Biochemist: The target is a Bet v I/Major latex protein domain-containing protein from Cuscuta: MRSSSPMAAGQEEVPEWIGKATAKLQGPKPHQVWSVLVEDFCNIHRWLPAVDDCWQVAGVKGEVGAVRCVATGGGKKLCNETLISVDHGARCLSYRALENNVGIHRYVSTMKVLPAAEGGGGDDEAPGCRIEWSYEADPLDGMSRERFDGLIRNHLDGMVENLEKTFPLNS

The starting minibinder is: SREERRREYEAEIEELEQILAGMPEFREAQKKEIEEIEEEGGDASELRREFRWQIRSEKMLKKQLNRERAALRRALAR

Predicted starting complex, target first:
């Protein structure tokens, strides 16, 4: 399976997909969102309503090498993913897909928590931040790029809704 | 290149081997946590569900490892 690629036998390089979704949050503070992304990496279904379940497979929570499995489609679609980088200072993490039955061949995703203001300045104890969720992938089986971007947007929108409910502006 | 592809297969195989090698100890720790909770009268049903589902992930990762090993052997035989 791997990114190594039997596609080379076709002699045509298939363009990779590169995408990004960004969302603003009003209530949550940057460190609260970051803590969710790191500490609940293996429990991300608590934050992503379209994910049916998520469990730890291996490794240590919040550390590079942690492996989770994400279940969708009523538990029938499974994707194993491993945390490949965590930068607490930049509030940036990345993970990579392993064996799955959702049609992913190569997929690396990065999530960042950014200051609310474009200039980057801001009090970490003040409410408000942004989440940037980006990816690089080979085309997925049975999926258009546009539909995949829509799925990423839908996941991010659901996460924002749950984060706003959990960390409301007037808490 | 063929050399780059070979190194990628080898890196992926090593990663999968490390993940799989650590899973028995992880499962044993989960079993002990379940037992401790239940001995104190707690509810470990979520952990028991996760313990059962981890077997599916292990099967998938073993399948991937076998596939990557076979691909590397084929590449080396040429």

Structural biologist: Every structure and effect on binding here is computed, not measured.

Biochemist: Take Arg67His in the binder. What happens to binding?

Structural biologist: Predicted binding decreases. Arg67, on the second helix, forms a salt bridge with the target's Glu99. Histidine, shorter and mostly uncharged, makes no lasting contact, so we keep arginine.

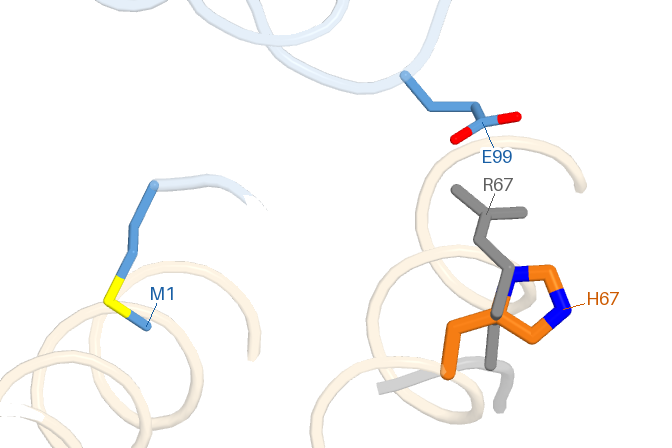
Arg67His near Met1 and Glu99, with the old side chain gray, the new one orange and target residues blue. In every panel, a dashed line is a polar contact in that particular model; the text follows the consensus of the predictions, so the two can differ.

Biochemist: Does Glu68Thr compromise binding relative to the starting design?

Structural biologist: No, it roughly matches it in the prediction. Neither residue at this neighboring position engages the target steadily. Glu68 stays.

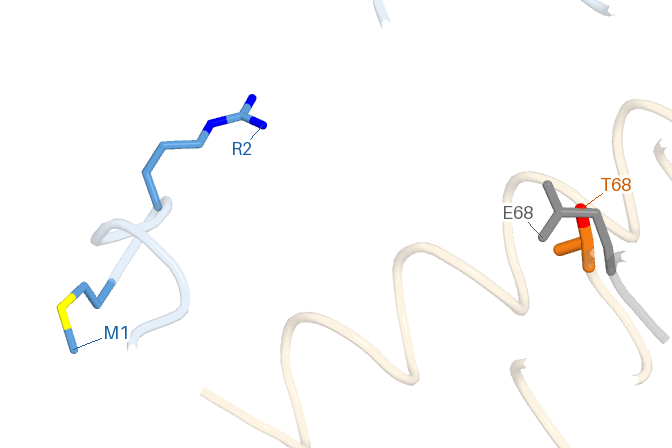
Glu68Thr near the target's Met1 and Arg2.

Biochemist: Does the Glu12Ser, Met60Leu design gain or lose affinity?

Structural biologist: It loses much of its predicted affinity, and no reliable complex emerges. Glu12, on the first helix, has no steady partner, whereas Met60 lies against the target's Leu78, Glu99 and Asn100. Branched leucine may fit there less well than flexible methionine, but the mutations aren't separated. Both are dropped.

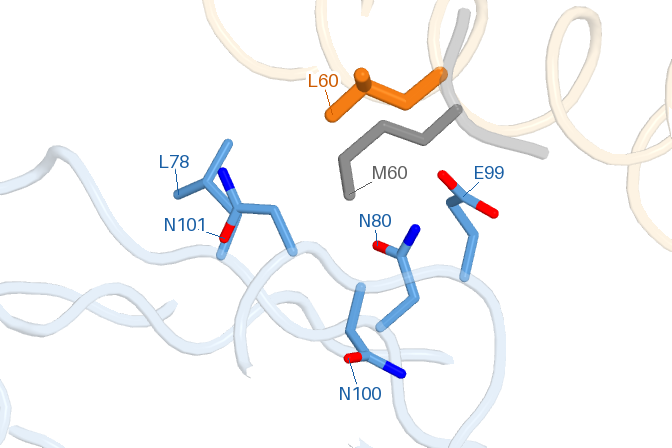
Met60Leu beside the target's Leu78, Glu99 and Asn100.

Biochemist: Is binding lost with Glu15Met and Ile19Met?

Structural biologist: Yes, predicted binding declines sharply, leaving the binder's placement uncertain. On the first helix, Glu15 pairs with the target's Arg96 and Ile19 rests on its Val67. Methionines remove that charge and reshape the hydrophobic contact, and either could matter. We keep neither.

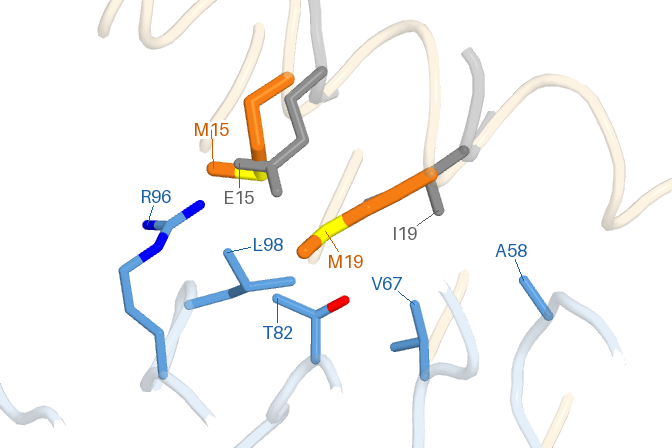
Glu15Met and Ile19Met, overlaid on the earlier pose, near the target's Val67 and Arg96.

Biochemist: Claim: Glu15Asn with Ser57Leu beats the best design so far. Agree or disagree?

Structural biologist: Disagree; it is predicted to bind far worse, with no dependable binding mode. Ser57, on the second helix, hydrogen-bonds to the target's Trp55 and Asn80 and touches Val57. Leucine adds bulk and lacks the hydroxyl, while asparagine cannot form the Arg96 salt bridge. Both are discarded.

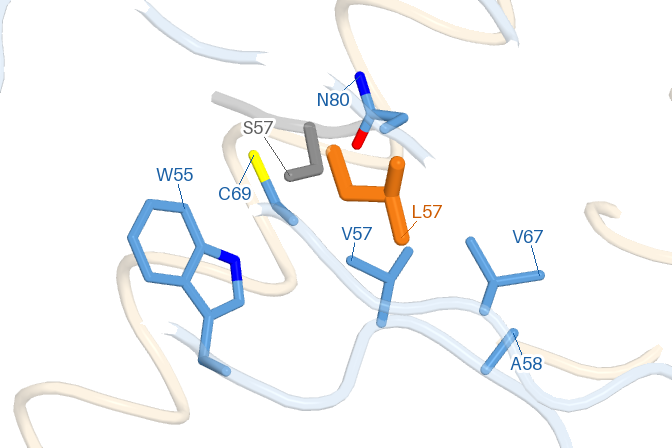
Ser57Leu, overlaid on the earlier pose, among the target's Trp55, Val57 and Asn80.

Biochemist: Are Phe26His and Glu68Pro likely to hurt the interaction?

Structural biologist: Yes, they likely hurt it badly, and the modelled complex is unreliable. Phe26, on the first helix, covers the target's Gln56 and Val57, and histidine is more polar. Position 68 tolerates threonine, but proline could disrupt the helix beside Arg67. Neither is kept.

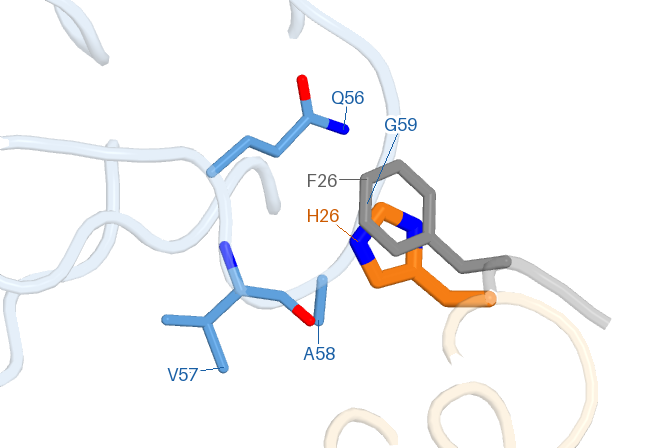
Phe26His beside the target's Gln56 and Val57.

Biochemist: What happens to binding with Glu50Gln?

Structural biologist: Predicted binding increases. Both side chains lie against the target's Trp55 from the second helix, so the contacts don't explain the gain. Removing a negative charge near the target's Asp53 might help. This becomes the best design so far.

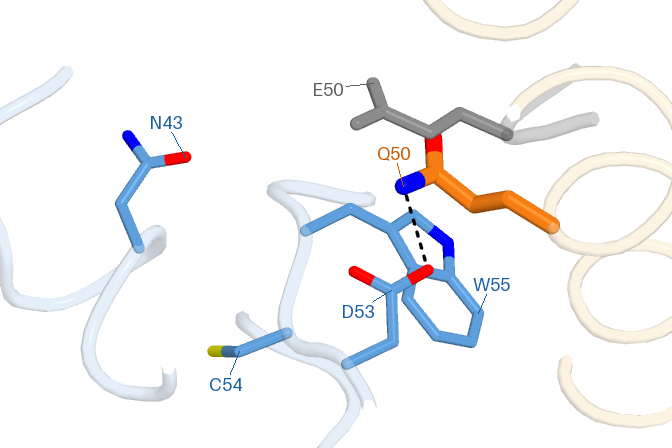
Glu50Gln near the target's Asp53, Cys54 and Trp55.

Biochemist: Does adding Trp53Gln and Ser57Ala compromise binding?

Structural biologist: No, it's a predicted improvement. The binder's Gln53 leans on the target's Trp55 as its tryptophan did, perhaps fitting more easily. Ala57 gives up serine's hydrogen bond to the target's Asn80 and sits against Val57. This design alone can't apportion the credit. Both carry forward alongside Gln50.

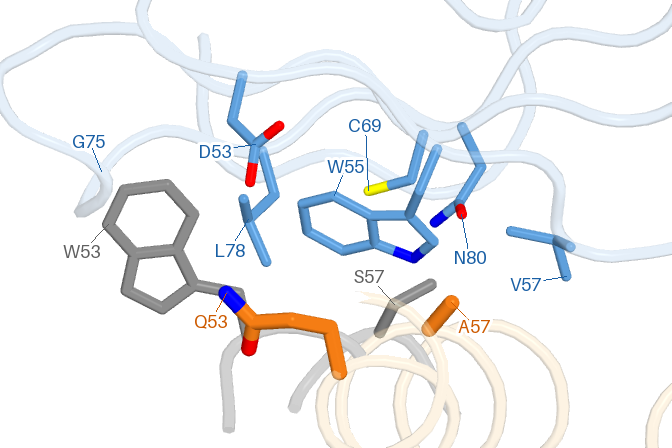
Trp53Gln and Ser57Ala near the target's Trp55, Val57 and Asn80.

Biochemist: Tell me whether Gln50Glu with Ala57Ser gains or loses affinity.

Structural biologist: It gains predicted affinity. Glu50 stays against the target's Trp55, though glutamine's hydrogen bond to the Cys54 backbone disappears. Ser57 keeps the contact with the target's Val57 and restores hydrogen bonds to Trp55 and Asn80, which may outweigh that loss. Both reversions stay, so the best design so far differs from the start only by Trp53Gln.

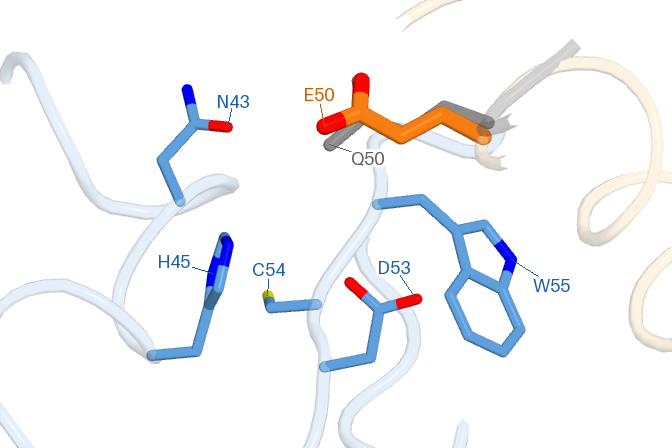
Gln50Glu near the target's Cys54 and Trp55.

Biochemist: Is binding lost with Arg49Lys and Ser57Lys?

Structural biologist: Yes, it declines steeply in the prediction, without a trustworthy arrangement. Arg49, on the second helix, forms a salt bridge with the target's Asp53. Lysine retains that charge, so I suspect more the long, charged side chain in serine's snug site. Both are rejected.

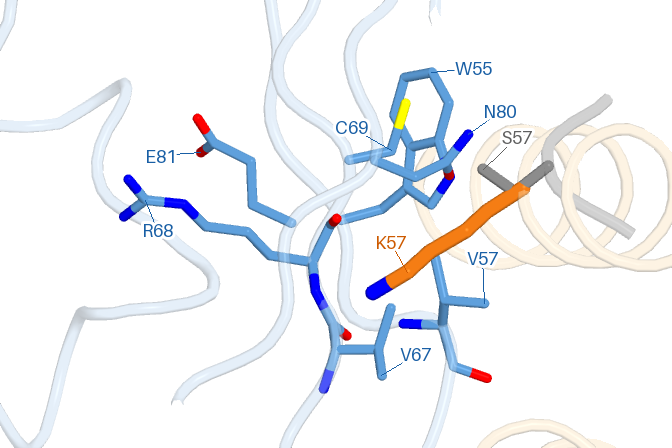
Ser57Lys, overlaid on the earlier pose, among the target's Trp55, Val57 and Asn80.

Biochemist: Claim: Glu10Arg makes a better binder. Agree or disagree?

Structural biologist: Disagree; predicted binding is about equal. This first-helix position has no persistent target contact with either charge. Glu10 remains.

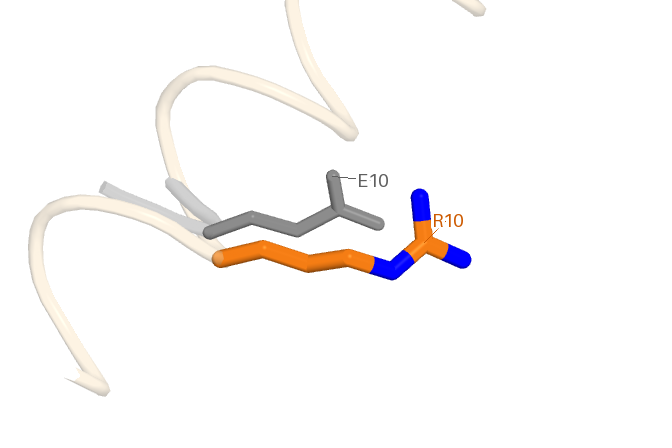
Glu10Arg, with no target residue close enough to draw.

Biochemist: Would Glu15Gln with Phe26Tyr hurt the interaction?

Structural biologist: Yes, it likely hurts it. Gln15 hydrogen-bonds to the target's Arg96, and the binder's Glu12 takes over the salt bridge. Tyr26 still touches the target's Gln56 but leaves Val57. The rearranged charge pair, the lost hydrophobic contact or both may be responsible, and we keep neither mutation.

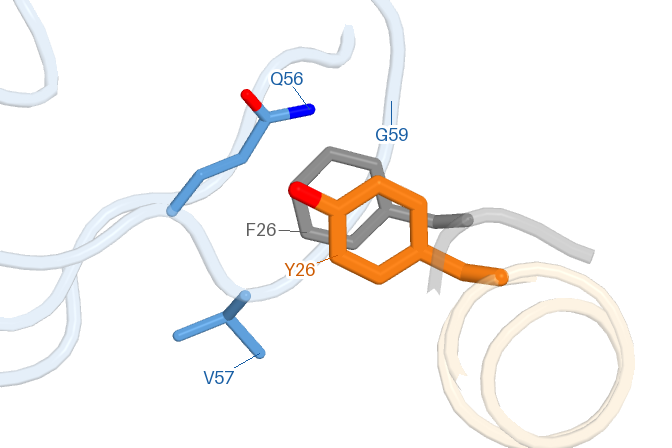
Phe26Tyr beside the target's Gln56 and Val57.

Biochemist: Suppose we introduce Gln54Glu and Leu61Tyr. What happens?

Structural biologist: Predicted binding decreases greatly, and the binder's position becomes doubtful. On the second helix, Gln54 hydrogen-bonds to the backbone of the target's Gln56, and Leu61 nestles against its Asn80 and Leu98. Glutamate lacks the amide's donor group, and tyrosine may be too large. Both are dropped.

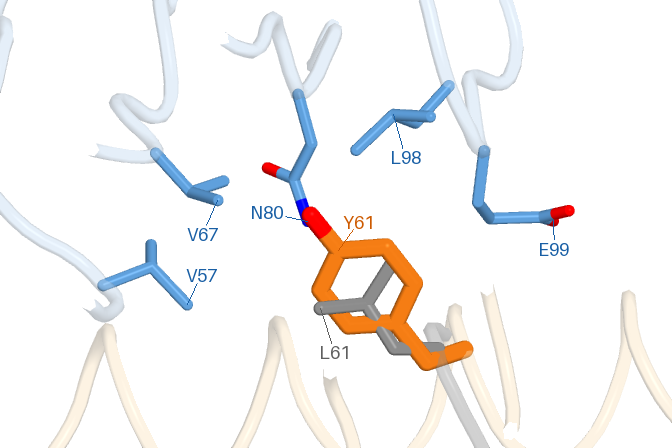
Leu61Tyr near the target's Asn80 and Leu98.

Biochemist: Do Met23Arg and Ser57Phe compromise binding relative to the best design so far?

Structural biologist: Yes, severely in the prediction, which offers no convincing complex. Met23, on the first helix, and Ser57 both touch the target's Val57. Arginine would bring charge to that hydrophobic spot, and phenylalanine would probably crowd it while losing serine's hydrogen bonds. Neither stays.

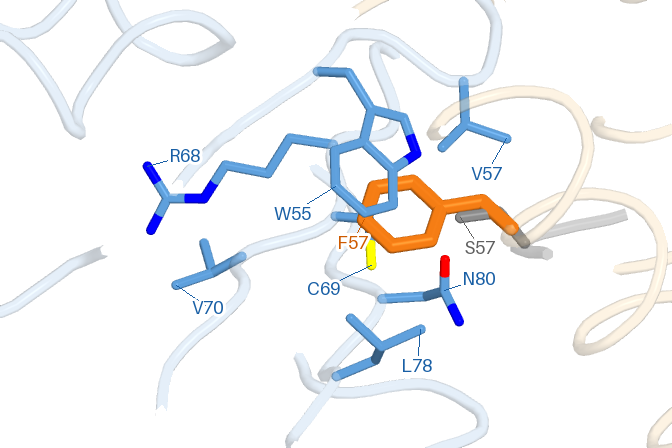
Ser57Phe, overlaid on the earlier pose, among the target's Trp55, Val57 and Asn80.

Biochemist: Does Met23Ile with Phe26Gln gain or lose affinity?

Structural biologist: It loses predicted affinity. Ile23 only grazes the target's Val57 and Ala58, and Gln26 trades the ring's packing for a hydrogen bond to the Val57 backbone. The binder's Gln53 gains a backbone hydrogen bond with Trp55, but polar contacts apparently don't replace the hydrophobic cover. Met23 and Phe26 remain.

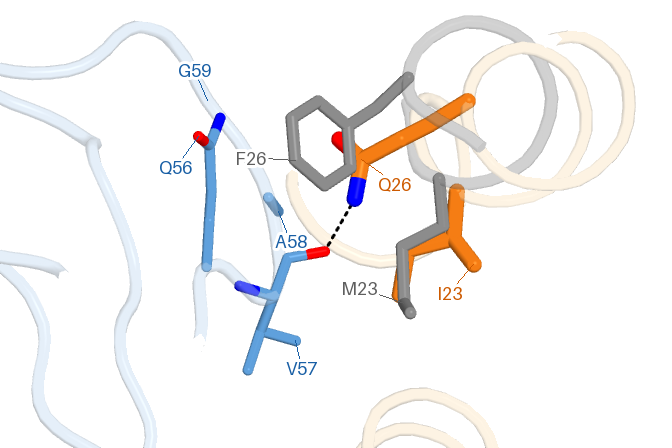
Met23Ile and Phe26Gln near the target's Gln56, Val57 and Ala58.

Biochemist: Is binding lost with Gln53Arg?

Structural biologist: Yes, predicted binding falls a long way. Arginine keeps the contact with the target's Trp55 and adds a salt bridge to Asp53, while the binder's Gln54 gains a hydrogen bond to the Val57 backbone. Phe26 slips off that valine, hinting at a shifted fit, but the contacts hardly explain so large a loss. Gln53 stays.

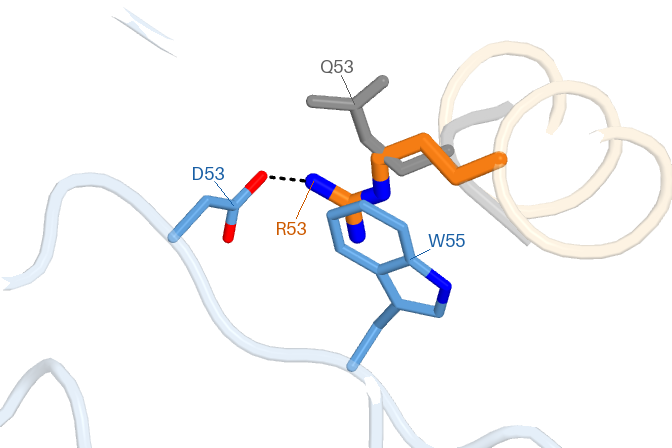
Gln53Arg beside the target's Asp53 and Trp55.

Biochemist: Claim: Gln53Trp with Met60Phe improves on the best design so far. Agree or disagree?

Structural biologist: Disagree; it is predicted to bind far worse. Trp53 reaches the target's Leu78 as well as Trp55, Phe60 keeps Leu78 and Glu99 but loses Asn100, and the binder's Ser57 no longer hydrogen-bonds to Asn80. Undoing Trp53Gln could account for much of this, so phenylalanine's share is unclear. Both are discarded.

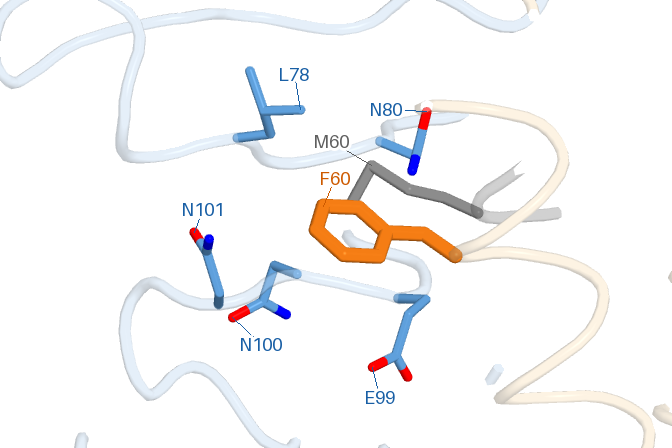
Met60Phe beside the target's Leu78, Glu99 and Asn100.

Biochemist: Which design is best overall?

Structural biologist: The one carrying only Trp53Gln, with a confidently modelled interface and far better predicted binding than the start: SREERRREYEAEIEELEQILAGMPEFREAQKKEIEEIEEEGGDASELRREFRQQIRSEKMLKKQLNRERAALRRALAR

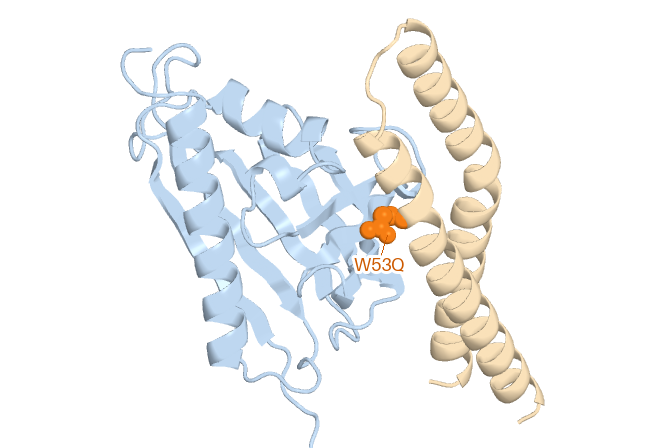
The final complex, with the target pale blue, the binder pale orange and the changed side chain, Gln53, as orange spheres.

Biochemist: What does this target want from a binder?

Structural biologist: The predictions favor glutamine at binder position 53, against the target's Trp55, over the larger tryptophan or arginine. At 57 they favor a small residue. Serine bonds to the target's Trp55 and Asn80 and alanine is tolerated, whereas leucine, lysine and phenylalanine appear only in much poorer designs, always alongside another mutation. Position 50 accepts glutamate or glutamine, depending on its neighbors.

The favored design also retains hydrophobic cover: Ile19 on the target's Val67, Met23 and Phe26 on Val57, Met60 on Leu78, and Leu61 on Leu98. The binder's Glu15, Arg49 and Arg67 pair with the target's Arg96, Asp53 and Glu99, respectively, while its Gln54, Arg56 and Gln64 hydrogen-bond to the target's backbone. Among these, only Arg67 is tested alone, so the evidence elsewhere is less direct.

The predictions argue against crowding the center, making the hydrophobic contacts polar, putting proline in a helix, or assuming that an extra salt bridge must help.